Engineer: The target is 8-oxo-dGTP diphosphatase from unclassified Acidobacteriota, with this sequence: MKSVVVTAAVIERDDHFFVTRRLEGTHLAGTWEFPGGKCEPGEPLIACLAREIDEELGVGCTIGEEIFTIAHDYPDRRIELHFFACTLHGEPTARLGQAMRWAPRHELRQLEFPPADAELIAALTRGHA

The starting design is a 91-residue minibinder: QMSLEEIFKKYEKEILKEFKKYLKEKKKKFKPKKLKIKKKSDNFLEIELYEEPNDKTRFYIMFYVSKKKIYFFFYESKGSDYVVYSIKLKQ

In silico complex, binder last:
Amino acid sequence: MKSVVVTAAVIERDDHFFVTRRLEGTHLAGTWEFPGGKCEPGEPLIACLAREIDEELGVGCTIGEEIFTIAHDYPDRRIELHFFACTLHGEPTARLGQAMRWAPRHELRQLEFPPADAELIAALTRGHA
Amino acid sequence: QMSLEEIFKKYEKEILKEFKKYLKEKKKKFKPKKLKIKKKSDNFLEIELYEEPNDKTRFYIMFYVSKKKIYFFFYESKGSDYVVYSIKLKQ
């Protein structure tokens, strides 16, 4: 059984969350997402997330607790999505040319995210509708 | 063509300089005298820092290389916030 591990950063400042828009030519292009990416073979989760943040946003980070995890078994693979609370060391830049946004918590439900993020969005907006 | 151990030794002084800053921020009084590779794989080294072999206090460096950068972070026990540092790997 193949295993795919994805890490992502939940970055909050002043009740706003940092999100980026998936680039054209990718799966689910045009949807919003939390920055992150697929771990390389043998890469620790923390290393993967720091690398992805550096590659995509050009900044360092402090990675805190894992606040949400989604694991799903398909017939041919297991997908694990690991979301960590993170603080950026400075201001992000769009290293890949992606749109970036600090979205207010109350607007998260209005943005289109990949279906895999639905449970996280619900968790982040619970009691804030 | 350098091994992870050779790369670590090349950058050891810079990494330990950051470790000293980390100790100050955590308000820890610790002066490492020894470094020991605790674990290694193709992708990472876990390096144990201690003053004397029988001391209870240990700190660790997780060290790995990816896409021409060195990434590392420090911990005493897992589950803390991890400040991740990076250094561009010089050729």
């Amino acid at each position: 059984m193949k295993s795919v591990v994805v890490t992502a950063a939940v970055i909050e400042r002043d009740d706003h969350f940092f999100v980026t828009r998936r680039l054209e030519g990718t799966h689910l292009a045009g949807t919003w997402e939390f920055p992150g990416g697929k771990c390389e073979p043998g890469e620790p989760l923390i290393a993967c997330l720091a690398r992805e943040i550096d590659e995509e946003l050009g900044v360092g980070c402090t990675i805190g607790e894992e606040i949400f995890t989604i694991a799903h078994d398909y017939p041919d693979r297991r997908i694990e999505l690991h979301f960590f609370a993170c603080t950026l060391h400075g201001e992000p830049t769009a290293r890949l040319g992606q749109a970036m946004r600090w979205a207010p918590r109350h607007e998260l439900r209005q943005l289109e995210f990949p279906p895999a993020d639905a449970e996280l969005i619900a968790a982040l907006t619970r009691g804030h509708a | 063509q350098m091994s992870l151990e050779e790369i670590f030794k090349k950058y050891e002084k810079e990494i330990l300089k950051e470790f000293k800053k980390y100790l100050k921020e955590k308000k820890k009084k610790f002066k490492p005298k020894k470094l020991k590779i605790k674990k290694k794989s193709d992708n990472f080294l876990e390096i144990e820092l201690y003053e004397e072999p029988n001391d209870k206090t240990r700190f660790y460096i997780m060290f790995y290389v990816s896409k021409k950068k060195i990434y590392f972070f420090f911990y005493e026990s897992k589950g803390s916030d991890y400040v991740v540092y990076s250094i561009k790997l010089k050729q």

How does it sit?

Analyst: All structures and binding effects here are predictions from modelled interfaces, not measurements. The binder's fifth strand pairs with a target strand, Tyr82 and Val84 making backbone hydrogen bonds to target Ile63 and Cys61. Binder Phe73 and Tyr82 cover Ile46 on a target helix, while binder Lys67 and Lys69 form salt bridges with that helix's Glu55 and Asp54.

Engineer: What about tyrosine in place of Ser66, tryptophan in place of Tyr82 and glutamine in place of Val83?

Analyst: Ser66 grazes target Arg51, while Tyr82 and Val83 rest on target Ile46 and Thr62. This variant is predicted to weaken binding greatly, so the start remains the running best. No reliable pose emerges, leaving no contacts to show which swap is responsible.

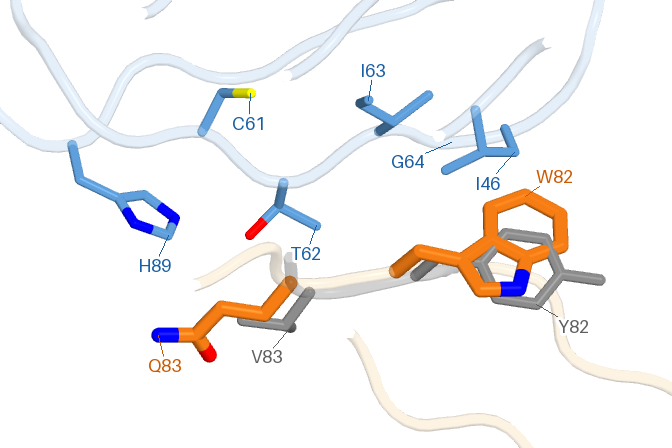
Tryptophan in place of Tyr82 and glutamine in place of Val83 near target Ile46 and Thr62, with old side chains gray, new ones orange and target residues blue. These views use one predicted model apiece and draw its polar contacts as dashes; the description keeps to bonds found in a majority of the models.

Engineer: And alanine in place of Phe30, leucine in place of Met62 and phenylalanine in place of Tyr71?

Analyst: Phe30, in a loop, and Met62, on strand three, have no steady target contact, and Tyr71 on strand four only brushes target Asp54. The variant comes out far ahead in the prediction and becomes the running best. Leu62 reaches target Ile46, and Phe71 lies against target Ala50, Arg51 and Asp54. Binder Phe73 also gains target Ala47 and Ala50. Closer nonpolar packing along the helix probably helps, though no single swap can take the credit.

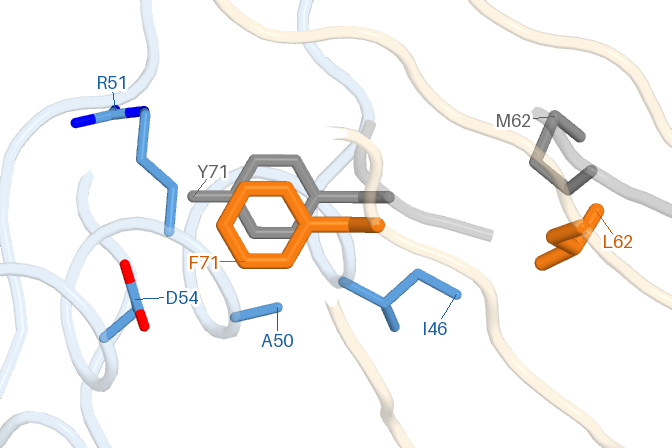
Phenylalanine in place of Tyr71 and leucine in place of Met62, with target Ile46, Ala50, Arg51 and Asp54.

Engineer: What does threonine in place of Val83 do?

Analyst: Val83, on strand five, now only skims target Cys61, Thr62 and His89. The swap is expected to reduce affinity and is dropped. Threonine keeps those light contacts, and binder Asn43 gains a hydrogen bond to the backbone of target Gly42, so the contacts don't explain the loss.

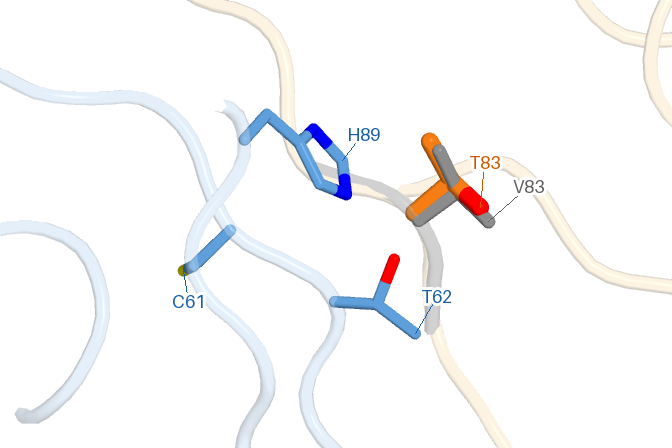
Threonine in place of Val83, beside target Cys61, Thr62 and His89.

Engineer: How about glutamate in place of Asp81?

Analyst: Asp81 sits in a loop against target Thr62. Predicted binding is about the same, and aspartate stays. Glutamate preserves both the contact and the charge, which may be why its extra length matters little.

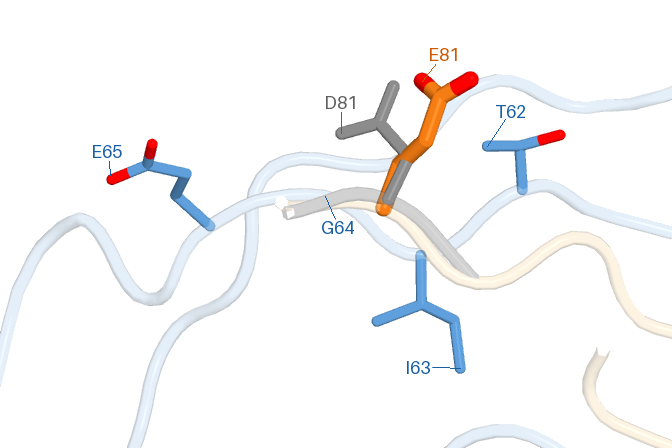
Glutamate in place of Asp81, with target Thr62 through Glu65.

Engineer: And isoleucine in place of Phe71?

Analyst: That ring covers target Ala50, Arg51 and Asp54. The swap is computed to be highly unfavorable, so phenylalanine remains. The variant has no dependable pose; plausibly a shorter, branched side chain cannot replace the ring's broad face.

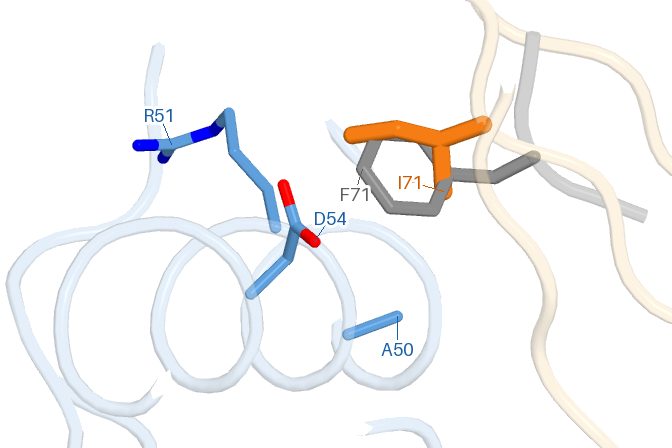
Isoleucine in place of Phe71, near target Ala50, Arg51 and Asp54.

Engineer: What happens with histidine in place of Asp81?

Analyst: The aspartate leans on target Thr62. This variant falls far behind in the prediction and is set aside. Histidine still meets that threonine. Since glutamate is tolerated, losing the negative charge or fitting in a ring may be the cost.

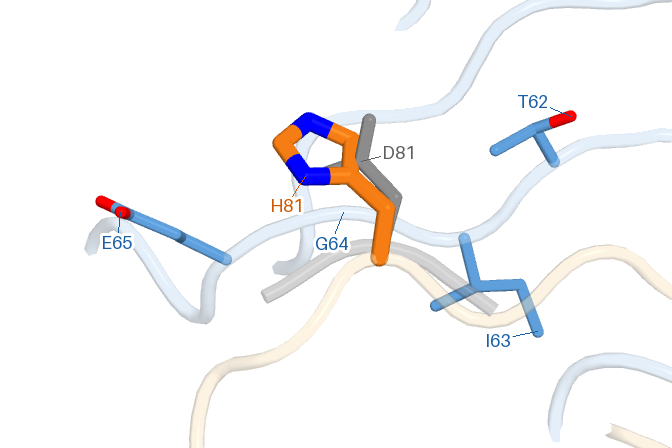
Histidine in place of Asp81, with target Thr62 through Glu65.

Engineer: And isoleucine in place of Phe73?

Analyst: Phe73, on strand four, spans target Ile46, Ala47 and Ala50. The swap is expected to enhance affinity and joins the running best. Ile73 keeps only target Ile46, and binder Phe71 loses target Ala50, but binder Tyr64 regains a hydrogen bond that it makes in the starting design, to the backbone of target Ala47. The smaller side chain may let the sheet settle differently against the helix.

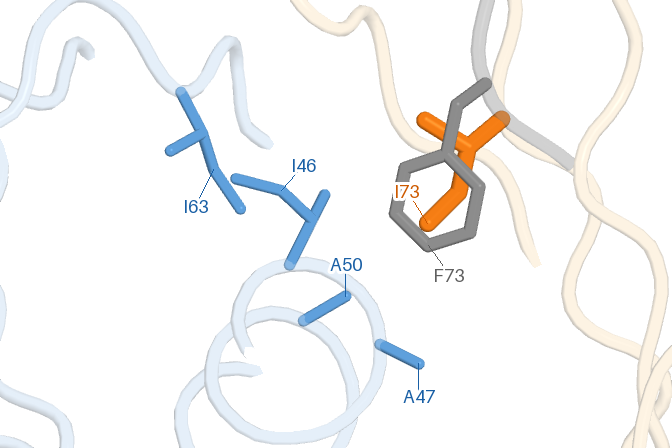
Isoleucine in place of Phe73, among target Ile46, Ala47, Ala50 and Ile63.

Engineer: What about threonine in place of Val84?

Analyst: Val84, on strand five, contacts target Ala50, Cys61 and Ile63 and pairs its backbone with that cysteine. This swap is predicted to strengthen binding and is carried forward. Threonine retains all of that and adds a hydrogen bond to the backbone of target Cys61, while binder Phe44 picks up target Glu43 and Ala47. With valine's shape plus a hydroxyl, threonine likely secures the strand edge without sacrificing packing.

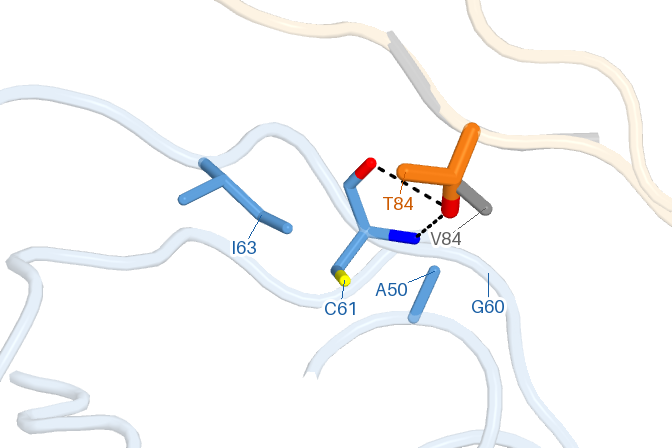
Threonine in place of Val84, with target Ala50, Gly60, Cys61 and Ile63.

Engineer: On this running best, how does glutamate in place of Asp81 fare?

Analyst: Asp81 still rests on target Thr62. The prediction is essentially level, so the swap isn't kept. Glutamate makes the same contact, again suggesting that either acid suits this loop.

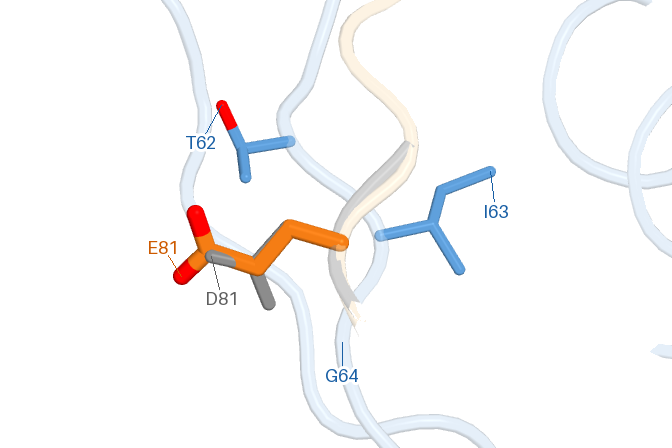
Glutamate in place of Asp81, beside target Thr62, Ile63 and Gly64.

Engineer: And glutamate in place of the binder's Asn54?

Analyst: That loop residue makes no lasting contact with the target. Expected affinity hardly moves, and asparagine stays. Glutamate finds no partner either, presumably being too far from the interface.

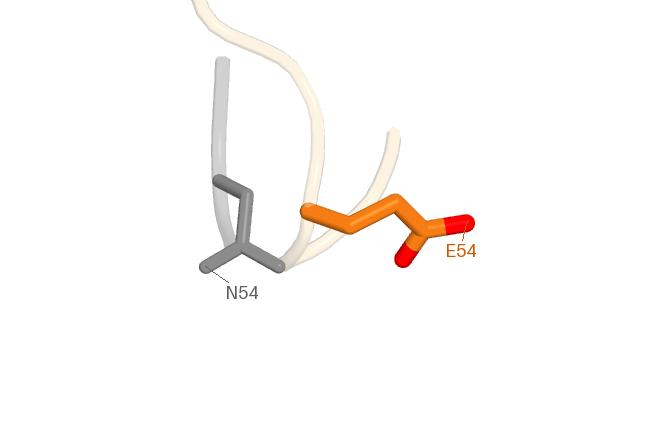
Glutamate in place of Asn54, with no target residue close enough to draw.

Engineer: What does threonine in place of Val83 do now that its neighbor is Thr84?

Analyst: Val83 still grazes target Cys61, Thr62 and His89. The swap is computed to be strongly unfavorable, and valine is retained. Local contacts look unchanged, though binder Phe44 loses target Ala47. Two predicted losses suggest that this position prefers valine's nonpolar side chain, for reasons its own contacts don't reveal.

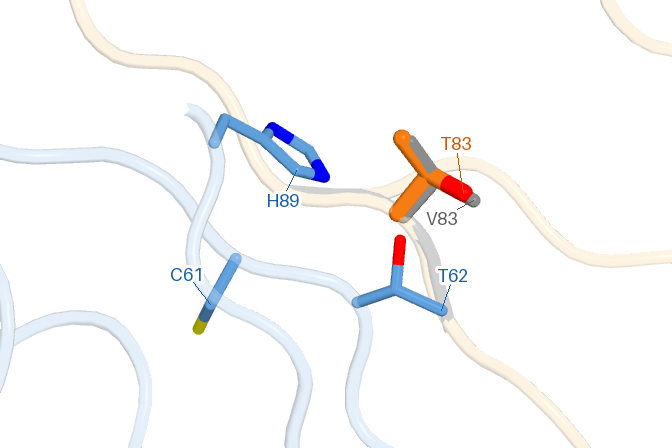
Threonine in place of Val83, near target Cys61, Thr62 and His89.

Engineer: How about serine in place of Tyr64?

Analyst: Tyr64, on strand three, lies against target Ala47 and hydrogen-bonds to its backbone. The variant comes out about even in the prediction, leaving the running best unchanged. Serine has no steady target contact, but binder Ile73 gains target Ala47, which may compensate.

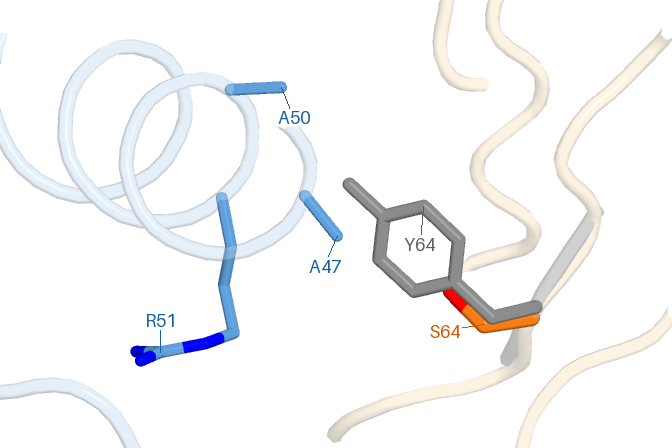
Serine in place of Tyr64, with target Ala47, Ala50 and Arg51.

Engineer: And aspartate in place of Tyr64, arginine in place of Ser66 and threonine in place of Val83?

Analyst: Tyr64 holds target Ala47, Ser66 on the same strand meets target Arg51, and Val83 skims the target strand. Together the swaps are expected to reduce affinity sharply, and none is kept. Asp64 loses the tyrosine's contacts, and Arg66 brings a positive charge close to target Arg51. Repulsion may contribute, but the Val83 swap alone already gives a large predicted loss.

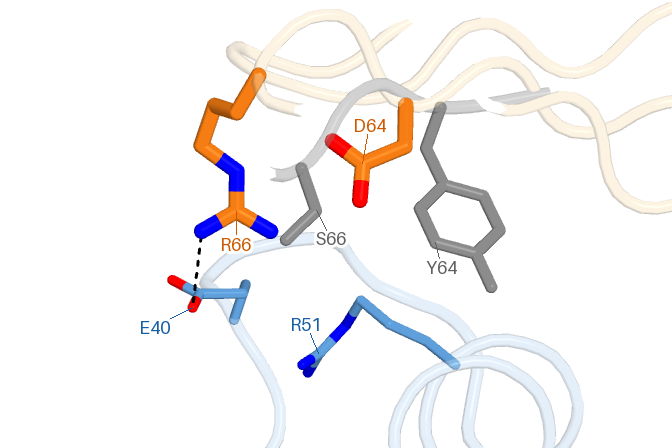
Aspartate in place of Tyr64 and arginine in place of Ser66 near target Glu40 and Arg51, with the old binder laid onto the new pose.

Engineer: What about isoleucine in place of Phe71 in the present running best?

Analyst: Here the ring lies on target Arg51 and Asp54. The swap is predicted to weaken binding greatly and is discarded. Ile71 keeps only the arginine contact. Binder Ile73 gains target Ala50, but binder Phe44 loses target Glu43 and Ala47. Again, the ring's breadth seems to help seat the binder.

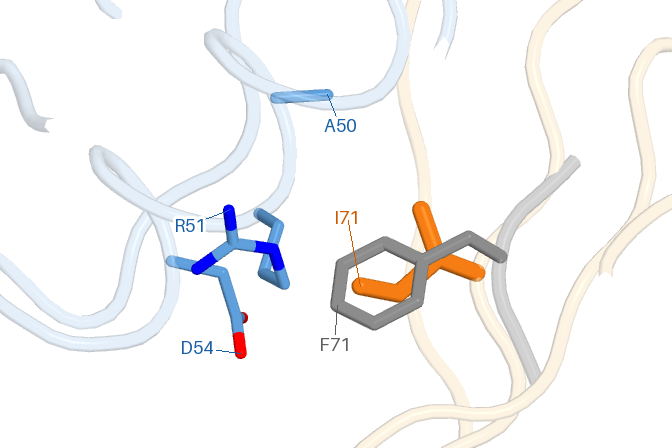
Isoleucine in place of Phe71, beside target Ala50, Arg51 and Asp54.

Engineer: And valine in place of Ile73, aspartate in place of Ser80 and alanine in place of Tyr82?

Analyst: Ile73 and Tyr82 both press on target Ile46, while Ser80, in a loop, brushes target Ile63 and Gly64. The variant comes out far behind in the prediction, so the running best stands. Val73 scarcely reaches target Ile46, and Ala82 loses it while keeping the backbone bond to target Ile63. Asp80 edges up to target Glu65. Uncovering the target's Ile46 is a likely cause, though the swaps aren't separated.

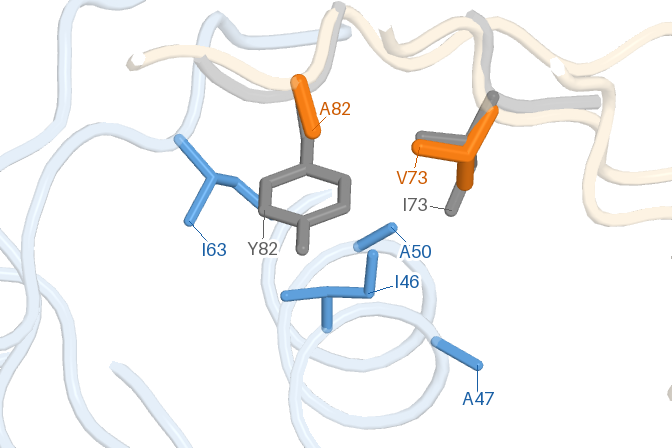
Alanine in place of Tyr82 and valine in place of Ile73, with target Ile46, Ala47, Ala50 and Ile63.

Engineer: What does valine in place of Lys40 do?

Analyst: Lys40, on the binder's first strand, has no stable target contact. Computed binding is much the same, and lysine stays. Valine doesn't engage the target either, which probably explains the indifference.

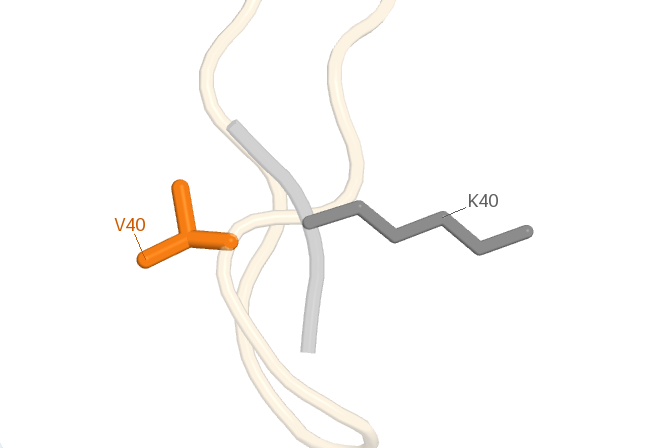
Valine in place of Lys40, with no target residue near enough to show.

Engineer: Which design is best overall?

Analyst: The one carrying Ala30, Leu62, Phe71, Ile73 and Thr84. It comes out far ahead of the start in the prediction, with a confidently modelled interface: QMSLEEIFKKYEKEILKEFKKYLKEKKKKAKPKKLKIKKKSDNFLEIELYEEPNDKTRFYILFYVSKKKIFFIFYESKGSDYVTYSIKLKQ

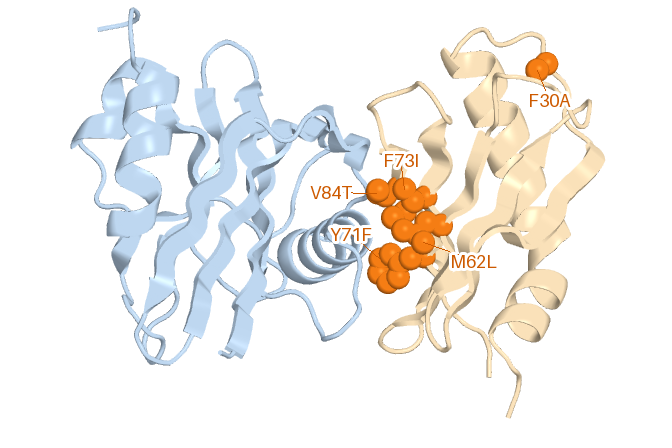
The final complex, with the target pale blue, the binder pale orange and side chains that differ from the start as orange spheres.

Engineer: So what does this target want from a binder?

Analyst: The predictions favor a sheet that pairs with target Cys61 and Ile63 while covering the neighboring helix. On the binder, they favor threonine at 84 for packing plus a hydrogen bond, phenylalanine at 71 against target Arg51 and Asp54, and isoleucine at 73 over target Ile46, probably helped by Tyr82. Valine suits binder position 83, and either acid suits 81. Binder Lys67 and Lys69 keep their salt bridges, though no variant tests them, while binder positions 40, 54 and 64 each tolerate a swap.

The predictions argue against threonine at binder position 83, histidine at 81 and isoleucine at 71. With less certainty, because those swaps come in groups, they also discourage small side chains at both 73 and 82, and a positive charge beside target Arg51.